Engineer: The site on this Peptidase M24 domain-containing protein from Alphaproteobacteria mixes exposed strand backbone with greasy and charged side chains. How does an 82-residue minibinder satisfy all three?

The target: MSALEAETWELEKAAQAAAFAAVRPGVPCEEVDAAARDVLTAAGLGPDYTLPGLPHRTGHGIGLSIHEPAYLVRGDTTPLQPGMCFSNEPMIVHPERFGVRLEDHFHVTETGAAWFTEPQTALERPFA

The starting binder: QLPSITQFFFGKNTWRFRVKLDNGEIFDVTVTKDDDKFVVKVRHGDDEEEVEVEIDEDDENELKVKYKDGGRIIFEFDISFI

Here is the predicted structure of the unmutated complex.
């Protein structure tokens, strides 16, 4: 694994964690995306949708299908409400080189968020 | 079932996924695009097979992959194009 790949995986984990930490009732969906995106901007990626960086929404609502409104994306002002379910999946792209994504799923609680899937707590080799 | 997914892709038409299910099962999936065709290989433990999977376009830059067994969705995830 290259140094850039390792750094990118660490940023991916940090962005996913930041998005999760931003979730609570009443917060607009776009602010969850901003939390992930701000981690990348602080590290010198982006800003906004510029590559290398996060060119994609951070996540989407989950219901009877895997993609249902609302979206964790800039411009979606839908306030989070308890019981809503989302993917949390920021994608980091280095053009012409590689990209990484971690995807886990959470639901909004009365006070914050809870995971459906256990996010990784340490960098792992993506494929051994 | 909602999987935990680890994805890595190269600057070419190859995507690799590790899909971890709640029951602890792990699937390693490789998707290769050649022209307009997708070849999908699924590894589960020491077994690897080339499989038919359902691929749905949800928007202009994403495809949805569904892996089914007996008509039941075992897992699904997105492939994003850049």
């Amino acid at each position: 694994m290259s140094a850039l790949e390792a750094e990118t995986w660490e940023l991916e984990k940090a962005a996913q964690a930041a998005a999760f930490a931003a979730v609570r009732p009443g917060v607009p969906c776009e602010e969850v995306d901003a939390a992930a995106r701000d981690v990348l901007t602080a590290a010198g990626l982006g800003p906004d949708y510029t590559l290398p960086g996060l060119p994609h929404r951070t996540g989407h609502g989950i219901g009877l299908s895997i993609h249902e409104p609302a979206y964790l994306v800039r411009g979606d002002t839908t306030p989070l409400q308890p019981g809503m379910c989302f993917s949390n999946e920021p994608m980091i792209v280095h053009p012409e080189r590689f990209g990484v994504r971690l995807e886990d799923h959470f639901h909004v609680t009365e006070t914050g968020a809870a995971w459906f899937t256990e996010p990784q707590t340490a960098l792992e080799r993506p494929f051994a | 079932q909602l999987p935990s997914i680890t994805q890595f892709f190269f600057g070419k038409n190859t995507w690799r996924f590790r899909v971890k299910l709640d029951n602890g099962e792990i699937f390693d999936v490789t998707v290769t695009k050649d022209d307009d065709k997708f070849v999908v290989k699924v590894r589960h433990g020491d077994d690897e097979e080339e499989v038919e999977v359902e691929i749905d376009e949800d928007d202009e830059n994403e495809l949805k992959v569904k892996y089914k067994d007996g008509g039941r969705i075992i897992f699904e995830f997105d492939i994003s194009f850049i």

Analyst: Its first strand pairs with the target's backbone at Gly99, Arg101 and Glu103. Every structure and binding effect here is computed rather than measured. Each design modifies the running best, and only improvements carry forward.

Engineer: Binder Phe9 touches target Met91, Phe98 and Gly99. Is Phe9Leu likely to gain or lose affinity?

Analyst: Likely to lose it. Leucine keeps the backbone hydrogen bond to target Gly99 but loses the packing, probably because it cannot cover as much surface.

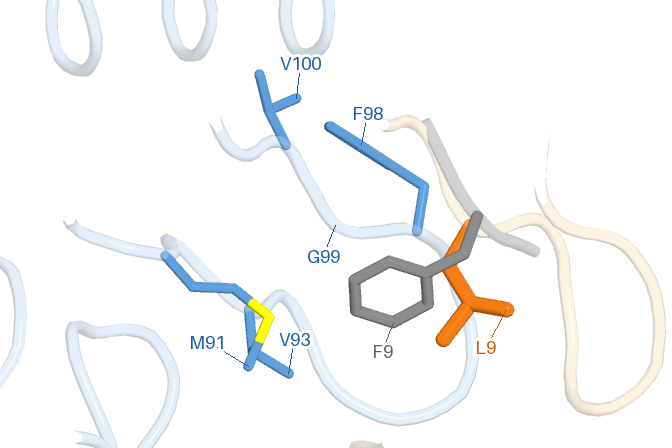
Phe9Leu near target Met91, Phe98 and Gly99, with the old side chain gray, the new orange and target residues blue. In every panel, a dashed line is a polar contact in that particular model; the discussion ignores those that don't recur across predictions.

Engineer: Binder Ser80 rests against target Met91. Is binding gained or reduced with Ser80Asn?

Analyst: Neither, by prediction. Asparagine leaves Met91 and only grazes target Arg101, suggesting that serine's contact matters little.

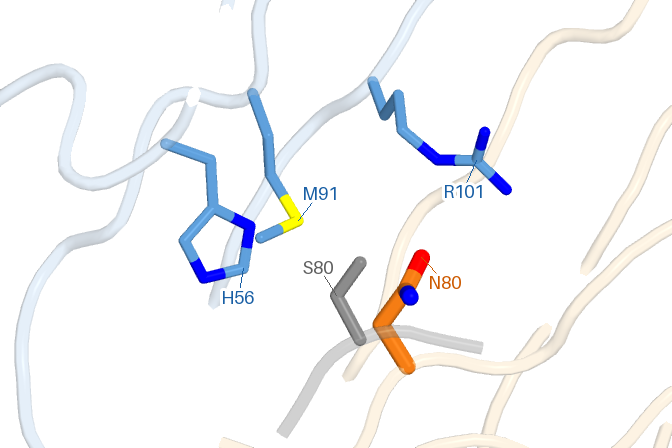
Ser80Asn near target Met91 and Arg101.

Engineer: How should Ser80Phe, at that same spot, rank against the running best?

Analyst: About level in predicted binding. The ring lies against target Met91 and Arg101, so there seems to be room for bulk but no reward.

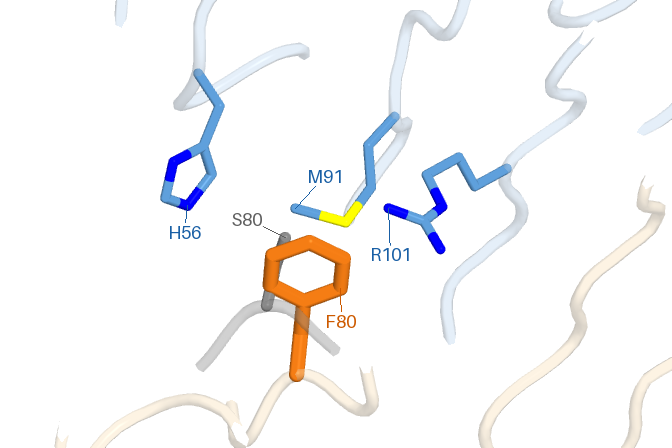
Ser80Phe near target Met91 and Arg101.

Engineer: Binder Arg18 only brushes target Phe127. How does Arg18Tyr compare?

Analyst: It is predicted to outperform the start and becomes the running best. Tyrosine packs against target Leu123 and Arg125 and hydrogen-bonds to Arg125's backbone, while its own backbone bonds to target Gln120. Binder Arg16 and Lys20 also engage this loop. A ring with a polar tip plausibly suits it better than another positive charge near Arg125.

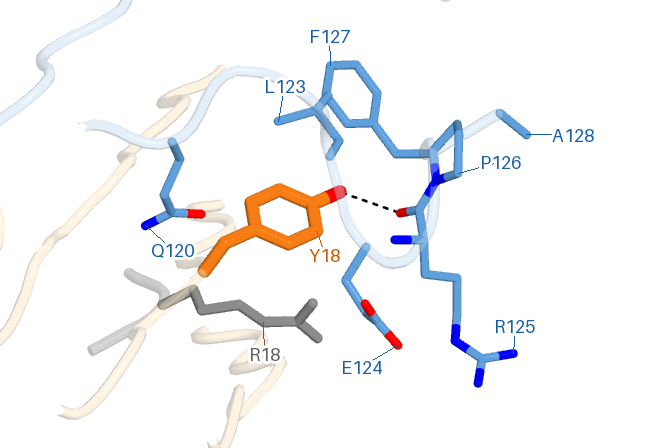
Arg18Tyr near target Gln120, Leu123 and Arg125.

Engineer: Binder Arg16 now bonds to target Arg125's backbone, and binder Asp28 grazes that residue. Would Arg16Lys/Asp28Lys gain or lose affinity?

Analyst: It would likely lose. Neither lysine holds a contact, and binder Tyr18 stops packing on Arg125. The lost bond or the added positive charge could be responsible.

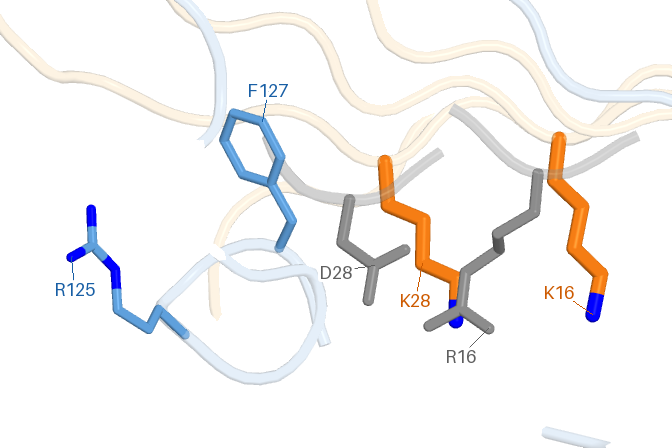
Arg16Lys/Asp28Lys near target Arg125 and Phe127.

Engineer: Binder Phe9 now covers target Met91, Val93, Gly99 and Val100, and binder Phe10 touches target Phe98 and Phe127. Is binding gained or reduced with Phe9Tyr/Phe10Tyr?

Analyst: Reduced, in the model. Tyr10 keeps its partners and adds a hydrogen bond to target Glu5, but Tyr9 retains only its backbone bond. A hydroxyl may fit that greasy patch poorly, though neither swap is isolated.

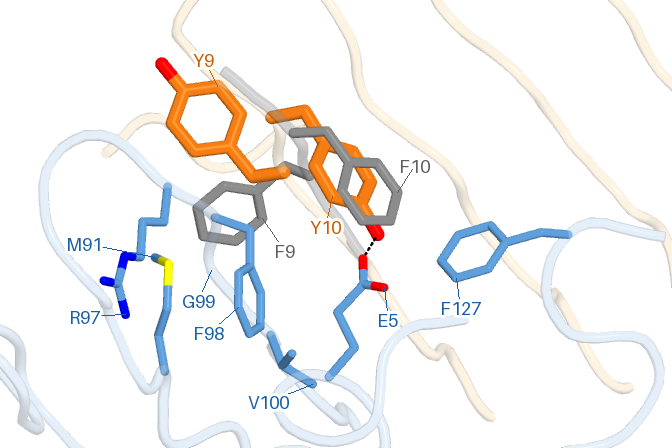
Phe9Tyr/Phe10Tyr near target Glu5, Met91 and Phe98.

Engineer: Binder Phe8 contacts target Trp9, Val100, Leu123 and Phe127, and binder Ile82 contacts target Phe98. Where does Phe8Trp/Ile82Leu rank?

Analyst: Level with the running best, by prediction. Trp8 keeps Trp9 and Val100 but trades the others for target Met1, Glu5 and Phe98, while Leu82 moves to target Val93. The exchanges apparently balance.

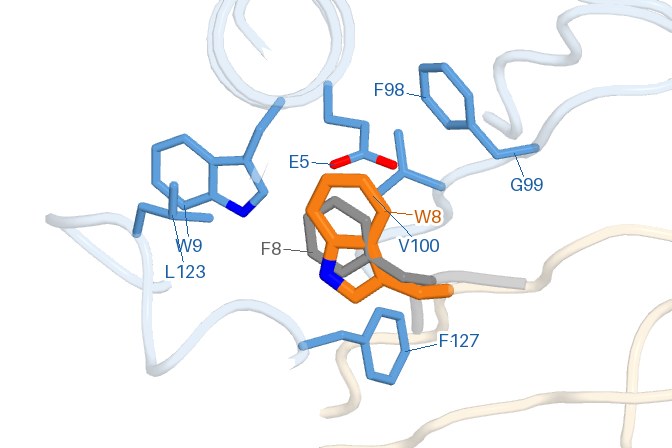
Phe8Trp near target Trp9, Phe98 and Val100.

Engineer: Binder Arg16 and Tyr18 both bond to target Arg125's backbone. How does Arg16Leu/Tyr18Arg compare?

Analyst: Its predicted affinity falls short. Leu16 reaches target Pro126 and Phe127, but Arg18 keeps only the backbone bond to target Gln120. That fits the tyrosine's earlier benefit, although both swaps may contribute.

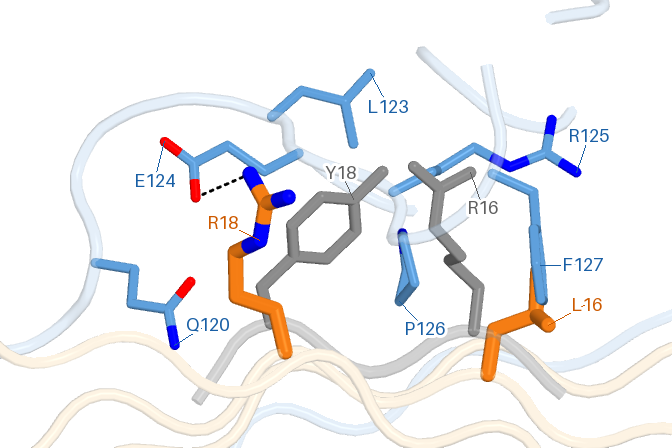
Arg16Leu/Tyr18Arg near target Arg125, Pro126 and Phe127.

Engineer: Binder Ile5 pairs with target Glu103's backbone, and binder Phe10 leans on target Phe98 and Phe127. Does Ile5Asp/Phe10Met gain or lose affinity?

Analyst: It likely loses a great deal, and no reliable bound arrangement emerges. Aspartate favors strands poorly and might repel Glu103, but removing the ring could also matter.

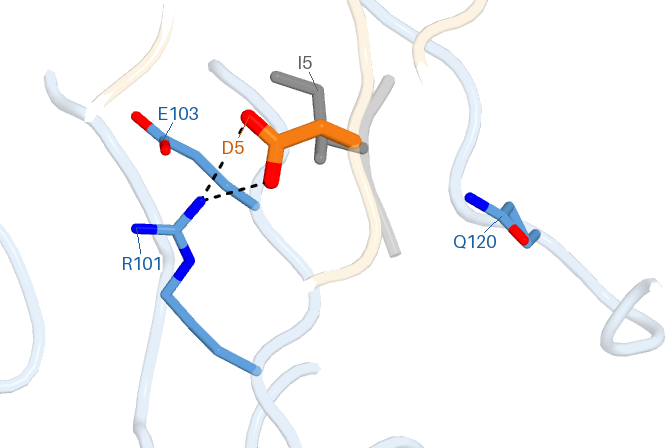
Ile5Asp near target Arg101 and Glu103.

Engineer: Is binding gained or reduced with Arg16Leu alone, replacing the binder side chain bonded to target Arg125?

Analyst: It is predicted to be reduced. Leucine touches target Phe127 but cannot make that hydrogen bond, and binder Tyr18 slips off target Leu123. Arginine may help seat this region.

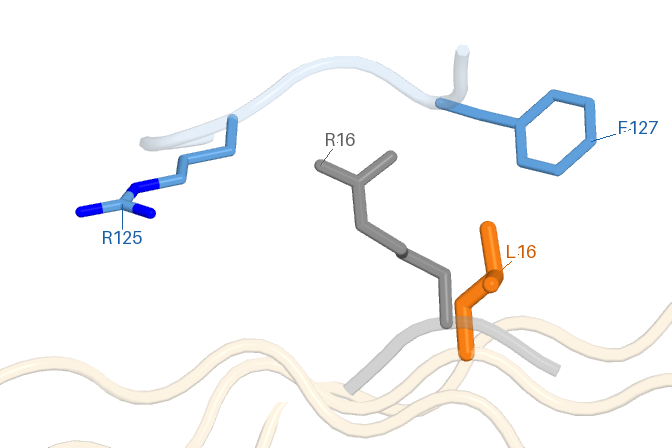
Arg16Leu near target Arg125 and Phe127.

Engineer: Binder Lys37 has no lasting target contact. How should Lys37Asp rank?

Analyst: About level in modelled binding. Aspartate makes no contact either, so the charge reversal is probably too remote to matter.

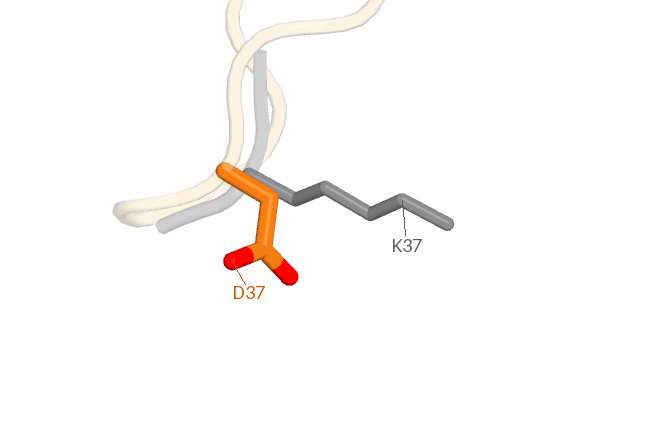
Lys37Asp, with no target residue close enough to draw.

Engineer: Binder Phe9 covers the patch around target Met91, and binder Asp22 skims target Phe116. How does Phe9Gln/Asp22Trp compare?

Analyst: It falls far short in predicted affinity. Trp22 settles against Phe116, but Gln9 keeps only its backbone bond. Lost nonpolar packing would fit the other position 9 swaps, though tryptophan's share is unknown.

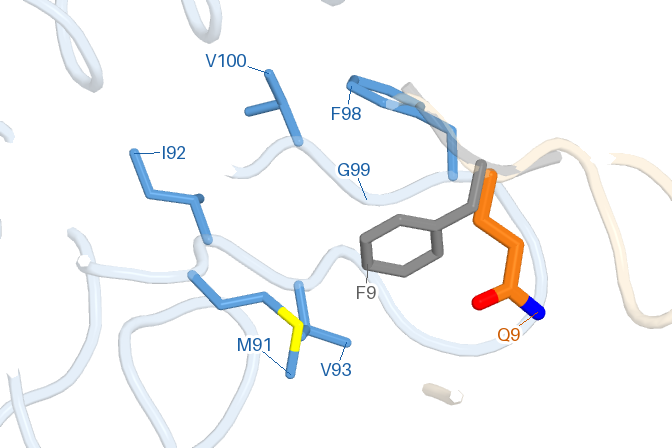
Phe9Gln near target Met91, Val93 and Val100.

Engineer: Binder Phe10 sits against target Phe98 and Phe127. Is Phe10Asn likely to gain or lose affinity?

Analyst: Likely to lose heavily, with no dependable placement on the target. In this sequence, the ring may steady the binder's loop against those aromatics.

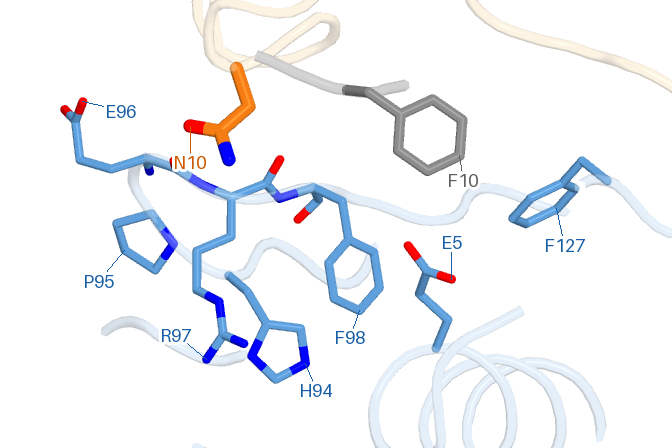
Phe10Asn laid onto the earlier design's pose, near target Phe98 and Phe127.

Engineer: Binder Thr6 touches target Trp9 and Leu102. Is binding gained or reduced with Thr6Trp?

Analyst: Reduced, the model suggests. Tryptophan adds target Pro126 and Phe127, but binder Ser4, Phe8 and Phe9 lose contacts. Its bulk may displace the strand.

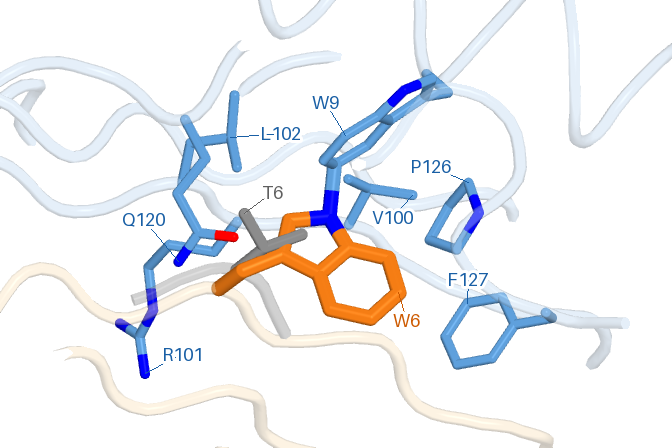
Thr6Trp near target Trp9, Leu102, Pro126 and Phe127.

Engineer: Binder Lys20 lies along target Gln120. Where does Lys20Leu rank?

Analyst: Below the running best in predicted binding. Leucine holds no contact, and binder Ser4 loses its backbone bond to Gln120. Lysine's longer reach may suit this polar spot.

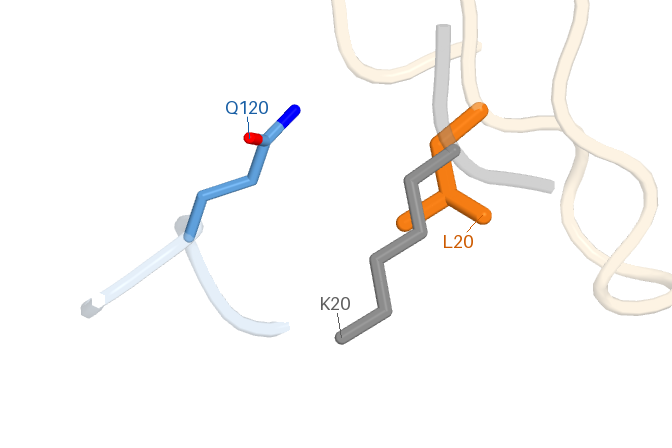
Lys20Leu near target Gln120.

Engineer: Binder Phe10 packs against target Phe98 and Phe127, while binder Phe17 has no steady target contact. How does Phe10Asn/Phe17Ile compare?

Analyst: It is predicted to outperform the running best and replaces it. Asn10 only grazes target Arg97, Phe98 and Phe127, and Ile17 makes no steady contact. Binder Thr6 gains target Leu123 and binder Phe8 gains target Pro126, but other contacts go, including binder Arg16's hydrogen bond. Since Phe10Asn alone fares so badly, Ile17 apparently changes its effect, perhaps through the binder's fold. The contacts don't explain it.

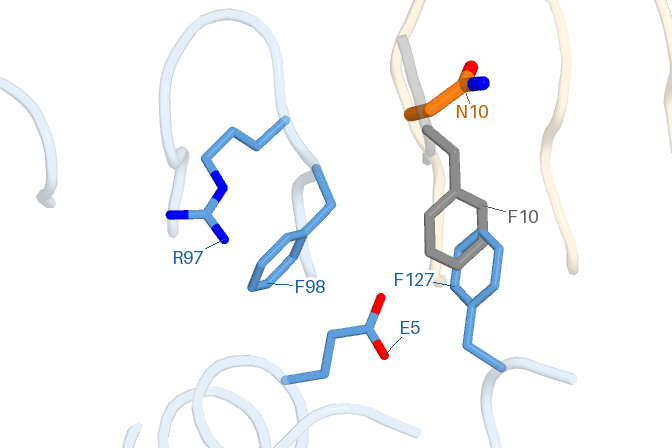
Phe10Asn near target Arg97, Phe98 and Phe127.

Engineer: Which design is best overall?

Analyst: The one carrying Phe10Asn/Phe17Ile/Arg18Tyr, with a confidently modelled interface and far better predicted binding than the start.

Its sequence: QLPSITQFFNGKNTWRIYVKLDNGEIFDVTVTKDDDKFVVKVRHGDDEEEVEVEIDEDDENELKVKYKDGGRIIFEFDISFI

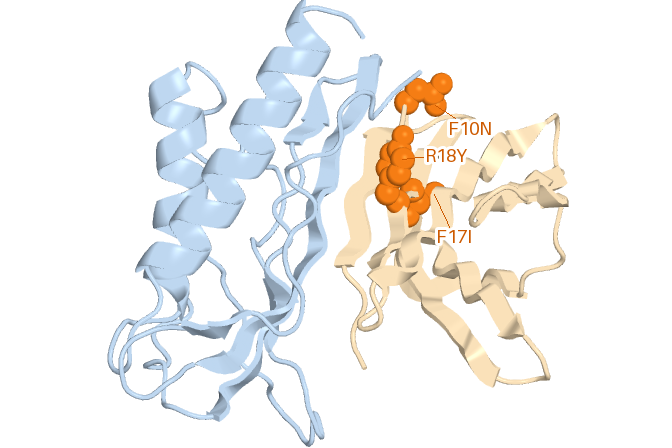
The final complex, with the target pale blue, the binder pale orange and side chains that differ from the start as orange spheres.

Engineer: What does this target want from a binder?

Analyst: The predictions favor a strand whose positions 5, 7 and 9 pair with target Glu103, Arg101 and Gly99. On the binder, they favor compact threonine at 6, an aromatic at 8 against target Trp9 and Val100, and phenylalanine at 9 over target Met91. Binder Tyr18 supplies a ring and hydrogen bond for the target loop around Arg125, with Arg16 and Lys20 best retained. Binder positions 37 and 80 tolerate the changes tried.

The predictions discourage smaller or more polar residues at binder position 9, tryptophan at 6, leucine at 16 or 20, and Asn10 without Ile17.